# Reshaping a minibinder against an MmcQ/YjbR family protein

The binder covered a patch of strands and loops on its target, an MmcQ/YjbR family DNA-binding protein from Actinomycetes. This surface mixed aromatic and aliphatic side chains with polar and charged ones.

Target sequence: MAVTYAQVREWVLALPGTREVMVEQWGHPTLRVGDKMIAGGAPDSPTMSVKATREEQAELIAGAPQTYAVADYVGRYGWVRVDLASADPEELHQVVVEAWRRTAPKRLVKEYESGQH

Starting binder, a helical protein of 75 residues: SYKKALKKIEKQLKKDLKEIAKKDPKVAKNFLRKNVGPTMGHIEELEDEKDKEEVLKKFKKDVKKMTKKIKKELQ

Backbone model:
């Protein structure tokens, strides 16, 4: 099944400390942990962007060049453009979780990974 | 500075989008939402203020070219 914006939104919002913020000035939603953006896109767009590292970006592109690309203008800072229709859901879900893990406060990550007894 | 560059692109966009919207409001809205918003969001997230300013200035020039093309297509 093809990945959609709604699916990525659900994945992000399942993680602690996350929210969807509509940036009214620019007319698009952003997916954030705290105030830091980790993914973005328009609900009716075939692509989204997700924050990664330069190393992860290169690995994703090499493995699935039909799906992943360097994001325009900000790709040198690790952002990846994702073609949602061709994305493998399990892989993209992991990319999203890693973006969150890298960005979220360490105590929140620790708490999440311990299972929050 | 980034704040100064941001005010410049906001002024440019307000003027150009107003002109485009007079001809076709949906084109102006779609351009802002699809061609401007995502990139502005990414620029805002950069940590280095000099990087923000540099990328924004490059983007501003590209946006001017895009809006100029749109205006010609709507004539």
């Amino acid at each position: 099944m093809a990945v959609t914006y709604a699916q990525v939104r659900e994945w992000v919002l399942a993680l602690p400390g996350t929210r969807e913020v509509m940036v009214e000035q620019w007319g698009h939603p952003t997916l954030r942990v705290g105030d830091k953006m980790i993914a973005g896109g328009a609900p009716d767009s075939p692509t989204m962007s997700v924050k990664a590292t330069r190393e992860e970006q290169a690995e994703l592109i090499a493995g699935a060049p039909q799906t992943y690309a360097v994001a325009d203008y900000v790709g040198r800072y690790g952002w990846v453009r994702v073609d949602l229709a061709s994305a493998d859901p399990e892989e993209l879900h992991q990319v999203v979780v890693e973006a969150w893990r890298r960005t979220a406060p360490k105590r929140l990550v620790k708490e999440y990974e311990s299972g929050q007894h | 500075s980034y704040k100064k560059a941001l005010k410049k692109i906001e002024k440019q966009l307000k003027k150009d989008l107003k002109e485009i919207a007079k001809k076709d409001p949906k084109v102006a809205k779609n351009f802002l939402r699809k061609n401007v918003g995502p990139t502005m969001g990414h620029i805002e997230e950069l940590e280095d203020e000099k990087d923000k300013e540099e990328v924004l200035k490059k983007f501003k020039k590209d946006v001017k070219k895009m809006t100029k093309k749109i205006k010609k297509e709507l004539q």

Every structure and shift in binding described here was computed, not measured. Each step altered the parent, meaning the best design so far, and changes were carried forward only where stated.

## Around the target's Met37 and Val74

The first change, H42L, replaced a histidine in binder helix 2 that lay against the target's Met37, Val74 and Trp79 and hydrogen-bonded to Ser49. With it applied, predicted binding was greatly enhanced, and the variant became the parent. Leu42 touched all four residues without the hydrogen bond, and binder Leu46 gained contact with Val74. This largely nonpolar pocket probably suited leucine better than a polar ring.

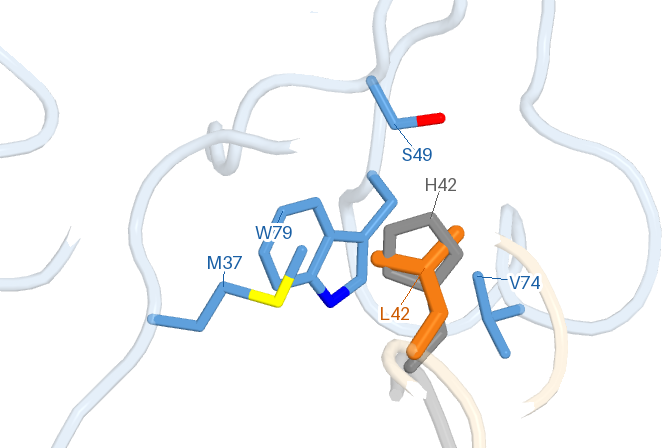
H42L beside target Met37, Ser49, Val74 and Trp79, with the old side chain gray, the new one orange and target residues blue. Dashes in these pictures mark polar contacts in a single prediction; the text counts only contacts that most of the models share.

Next came L46I, in a binder loop touching target Val74 and Tyr77, and V55I, in helix 3 against Tyr73. Versus the parent, this variant was the stronger predicted binder, and both changes were kept. Ile46 held the same partners, while Ile55 also reached Tyr77, which binder Asp51 stopped packing against. The extra carbon at 55 may have filled space between the tyrosines, though neither change was tested alone.

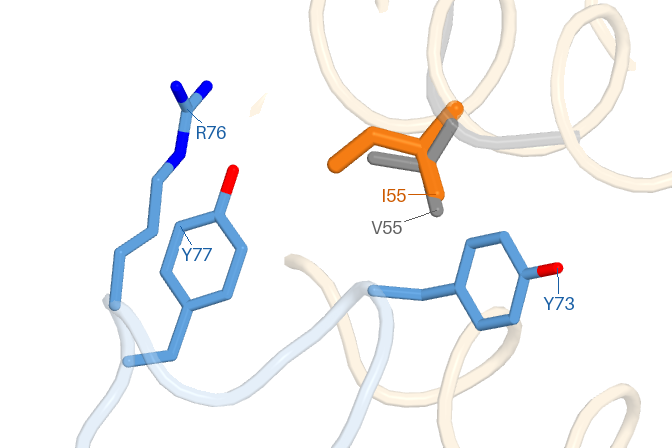
V55I with target Tyr73, Arg76 and Tyr77.

E45Q altered a helix 2 glutamate that formed a salt bridge with target Arg32, hydrogen-bonded to the Met37 backbone and touched Met37 and Trp79. The variant showed essentially no change in computed affinity. Gln45 kept only the Met37 interactions, suggesting that the salt bridge added little.

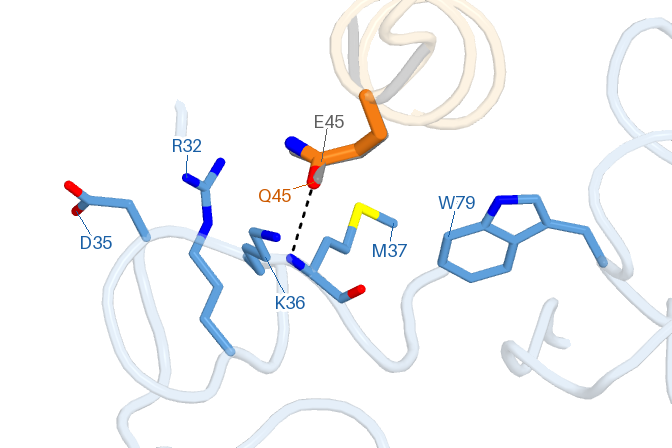
E45Q with target Arg32, Asp35, Lys36, Met37 and Trp79.

Two changes were then made in helix 2: R33M, where arginine touched target Gly27 and paired with Asp44, and L42Q, in the Met37 pocket. The predicted outcome was a steep decline. Met33 touched Gly27, His28 and Ala42, but the Asp44 salt bridges from binder positions 33 and 34 vanished, as did Glu45's backbone bond. Gln42 hydrogen-bonded to Ser49, as histidine had. Renewed polarity in the pocket and the lost charge pairs could both have contributed.

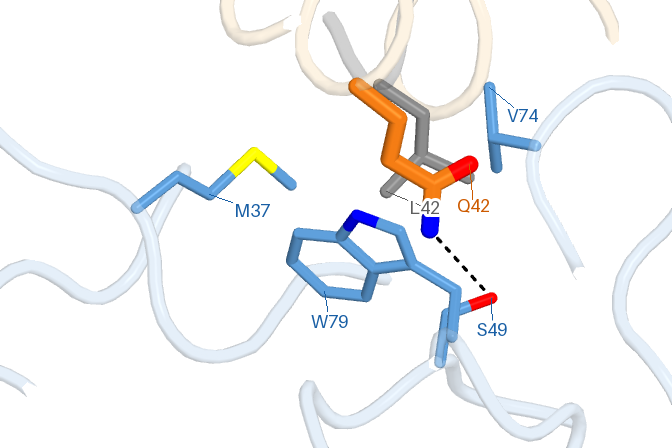
L42Q with target Met37, Ser49, Val74 and Trp79.

I46S and F59I replaced the loop residue lying on target Val74 and Tyr77 and a helix 3 ring lying on Tyr73. When they were introduced, the modelled complex was far weaker. The binder could not be placed reliably, so lost nonpolar packing was only a plausible explanation.

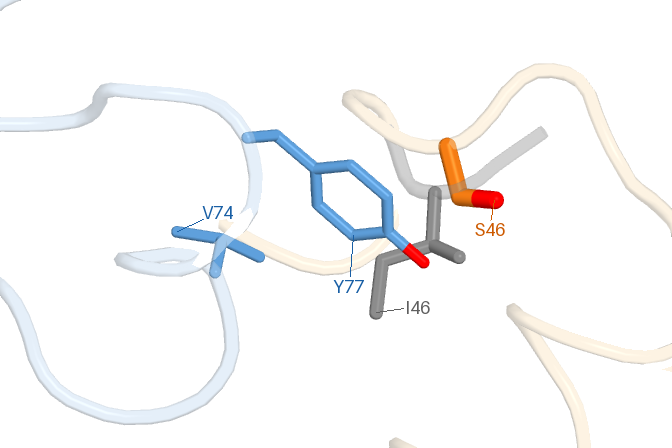
I46S with target Val74 and Tyr77.

## From the target's Trp26 and His28 to its tyrosine loop

V36W enlarged a helix 2 residue resting on target Trp26. The binder bearing it was predicted to underperform the parent. Trp36 still met Trp26, but binder Glu10, Leu13 and Leu32 no longer did, suggesting that the bulky ring displaced its neighbors.

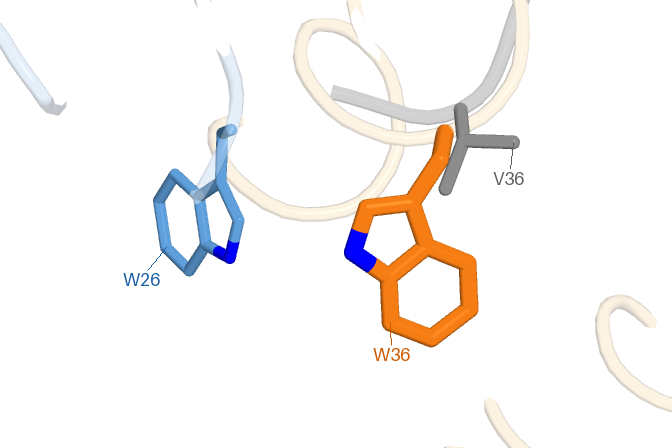
V36W with target Trp26.

G41S added a side chain where helix 2 only grazed target His28 and Met37. With it applied, predicted binding was enhanced, and this variant became the parent. Ser41 hydrogen-bonded to His28, which apparently outweighed the loss of Trp26 contacts from binder Glu10 and Val36.

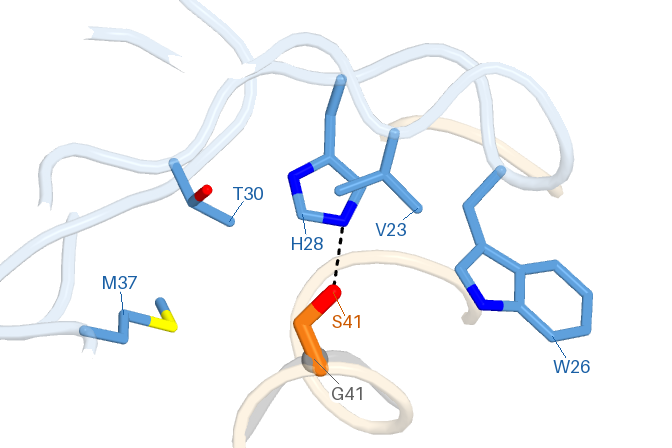
G41S with target Val23, Trp26, His28, Thr30 and Met37.

T39S and I46A trimmed a helix 2 threonine on target Tyr73 and the loop isoleucine on Val74 and Tyr77. Against the parent, this was the weaker binder in the model. Ser39 retained Tyr73, but Ala46 lost Val74 and binder Ile55 lost Tyr77, despite some new contacts elsewhere. Less bulk at 46 was a likely cause, though it was not isolated.

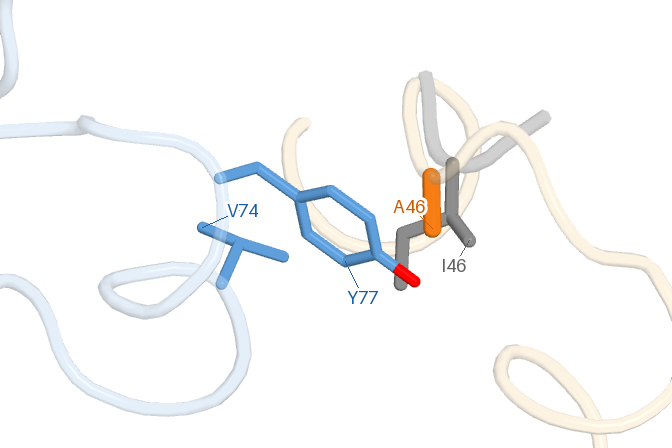
I46A with target Val74 and Tyr77.

L32F put an aromatic ring where a helix 2 leucine met target Trp26. The variant showed a loss in predicted affinity. Phe32 kept that contact and binder Leu6 and Glu44 also reached Trp26, but Leu13 left it and Arg33 left target Gly27. As at position 36, a larger residue seemed to disturb the surrounding fit.

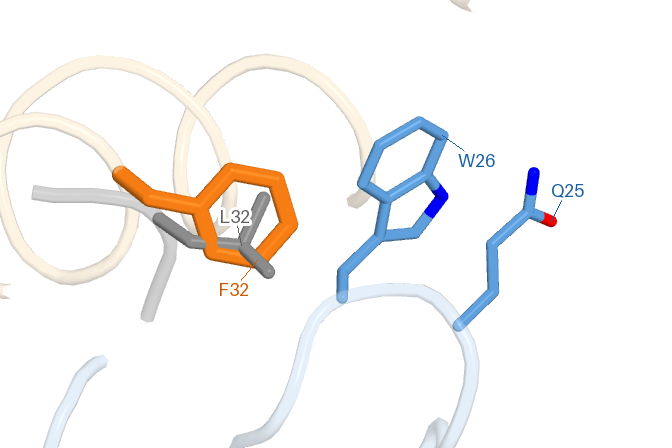
L32F with target Gln25 and Trp26.

The next change, T39I, made the binder's threonine on target Tyr73 fully nonpolar. Computed binding was about the same. Ile39 also leaned on Tyr73, so the threonine hydroxyl probably mattered little.

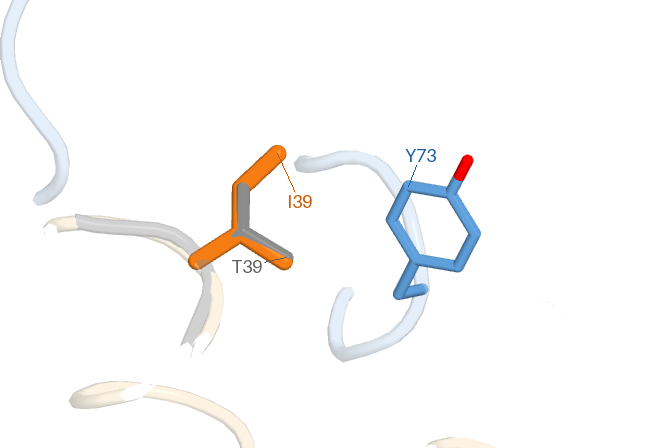
T39I with target Tyr73.

R33F and E45L removed the binder charges that paired with target Asp44 and Arg32, respectively. When both were introduced, the predicted complex was much weaker. Phe33 lay against Trp26 and Gly27, and Leu45 against Met37 and Trp79. Both salt bridges and the Met37 backbone bond were gone, along with other packing on Trp26 and Tyr77. Since glutamine had been tolerated at 45, losing the backbone bond or Arg33 was a likelier cause than losing the charge at 45.

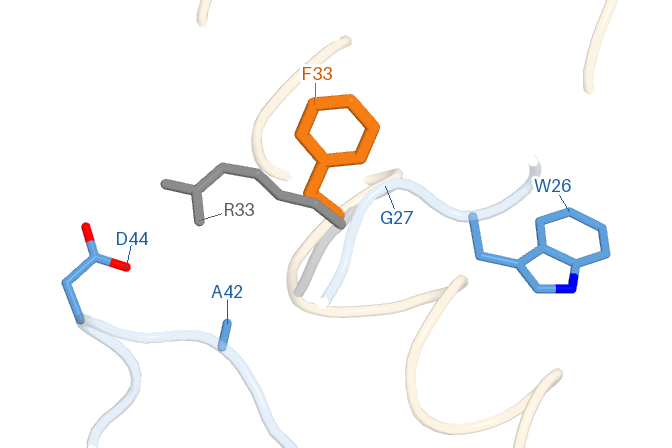
R33F with target Trp26, Gly27, Ala42 and Asp44.

E10K reversed the charge of a helix 1 residue hydrogen-bonded to target Gln25. The binder bearing it performed like the parent in the model. Lys10 kept the bond and touched Trp26, while binder Glu47 paired with target Lys36. Glutamine's amide can both donate and accept hydrogen bonds, which may explain why either charge served.

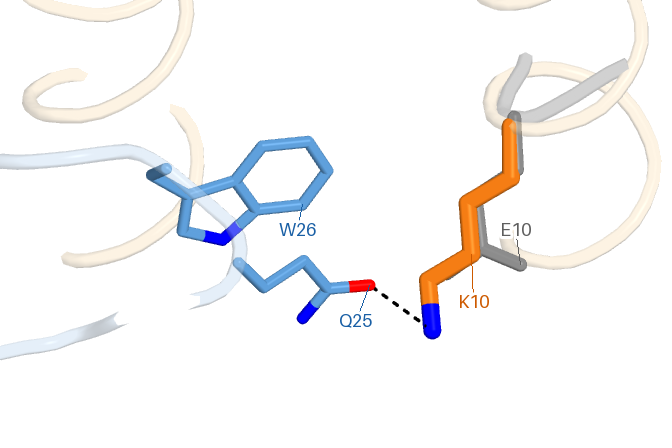
E10K with target Gln25 and Trp26.

S41I exchanged the binder serine bonded to target His28 for a branched, nonpolar residue. With it applied, predicted binding was reduced. Ile41 touched Val23, Trp26, His28, Thr30 and Met37, but His28 lost its bonds to the serine and the binder's Gly37 backbone, gaining a backbone bond with Arg33 instead. Despite the added contacts, the site seemed to prefer a small hydrogen-bonding group.

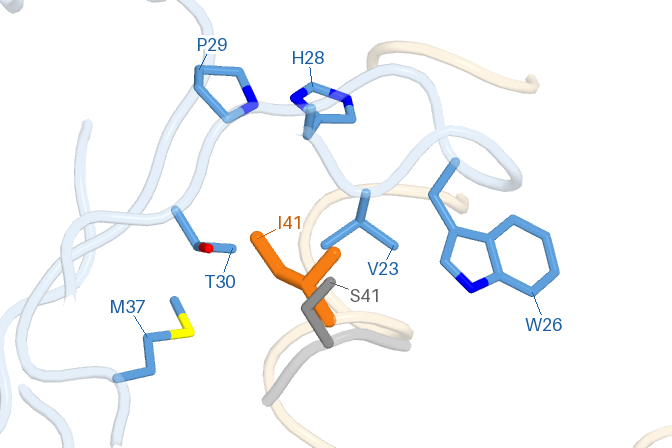
S41I with target Val23, Trp26, His28, Pro29, Thr30 and Met37.

## Along the binder's second and third helices

I43T changed a helix 2 residue that only brushed target Val74. Versus the parent, the variant was predicted to bind about equally well. Thr43 remained just as peripheral, which probably explained the tolerance, although some packing on target Gly41, Val74 and Tyr77 was lost elsewhere.

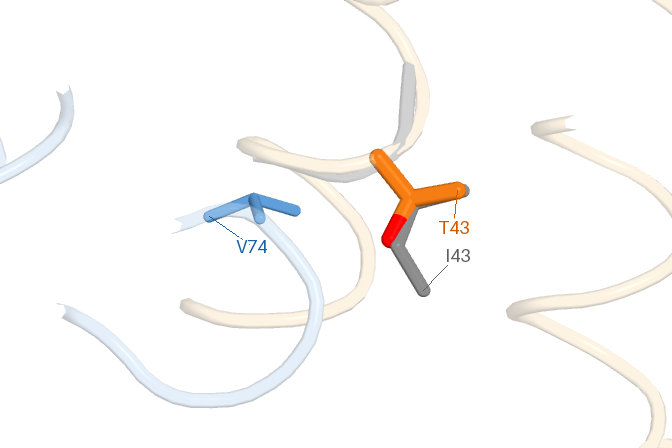
I43T with target Val74.

E45Q returned, at the glutamate engaging target Arg32, Met37 and Trp79, alongside K50E, at a helix 3 lysine with no lasting target contact. Computed affinity was essentially unchanged. Gln45 again held the Met37 backbone and Glu50 found no steady partner, further evidence that the Arg32 salt bridge was dispensable.

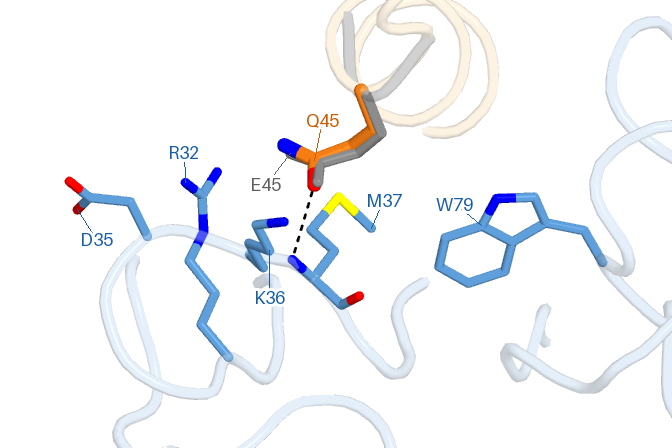
E45Q beside target Arg32, Asp35, Lys36, Met37 and Trp79.

Another step combined P38Q, at a helix 2 proline against target His28 and Gly41, with L42M in the Met37 pocket. The predicted outcome was a decline. Gln38 traded His28 for target Gly40, Met42 kept all four pocket partners, and binder Ile46 lost Val74. Either proline's fit or leucine's branched shape may have been missed.

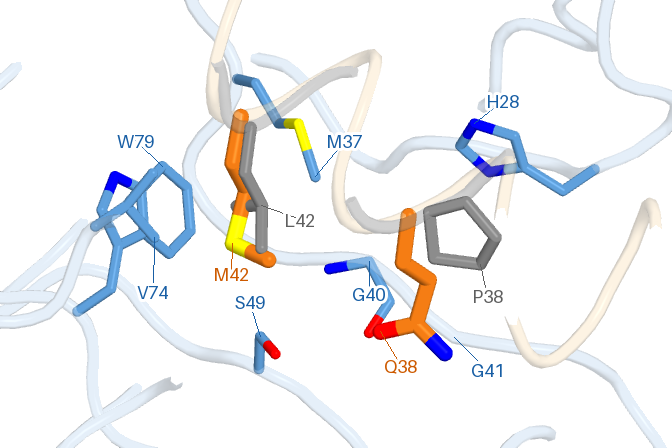
P38Q and L42M with target His28, Met37, Gly40, Gly41, Ser49, Val74 and Trp79.

D62L replaced a helix 3 aspartate that both touched and hydrogen-bonded to target Tyr73. When it was introduced, the modelled complex was far weaker. The binder sat differently, and Leu62 made no consistent target contact. The aspartate had probably helped set the binder's orientation.

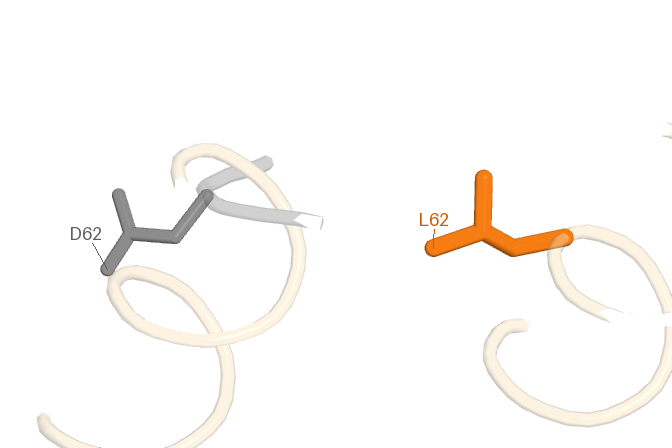
D62L, with the old binder laid onto the new pose and no target residue near enough to draw.

## The whole interface

The best design carried H42L, L46I, V55I and G41S. It was predicted to bind far better than the starting binder, and its interface was modelled with confidence.

Final sequence: SYKKALKKIEKQLKKDLKEIAKKDPKVAKNFLRKNVGPTMSLIEEIEDEKDKEEILKKFKKDVKKMTKKIKKELQ

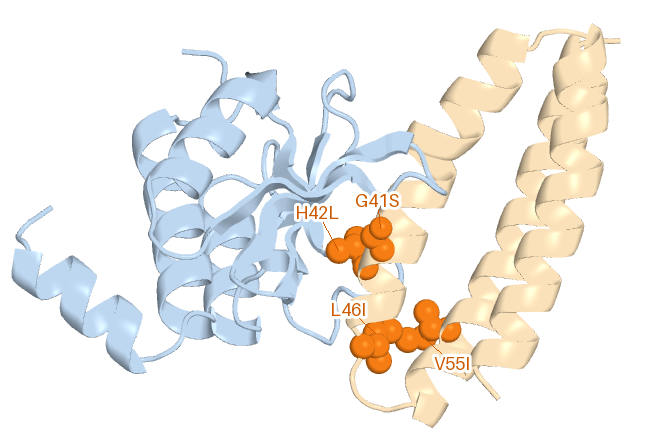
The final complex, with the target pale blue, the binder pale orange and the changed side chains as orange spheres.

The predictions favored aliphatic packing combined with a few well-placed hydrogen bonds. The clearest gain came from leucine at binder position 42, in the pocket of target Met37, Val74 and Trp79. Isoleucines at 46 and 55 were favored as a pair against the tyrosine loop. The preferred polar groups were a small serine at 41 for target His28, aspartate at 62 for Tyr73, and glutamate or glutamine at 45 for the Met37 backbone. Binder positions 10, 39 and 43 tolerated the single changes tried.

The predictions argued against large rings at binder positions 32 and 36, isoleucine at 41 and leucine at 62. Paired changes also warned, less conclusively, against shrinking Ile46, putting a polar residue at 42, or replacing Arg33, Pro38 or Phe59.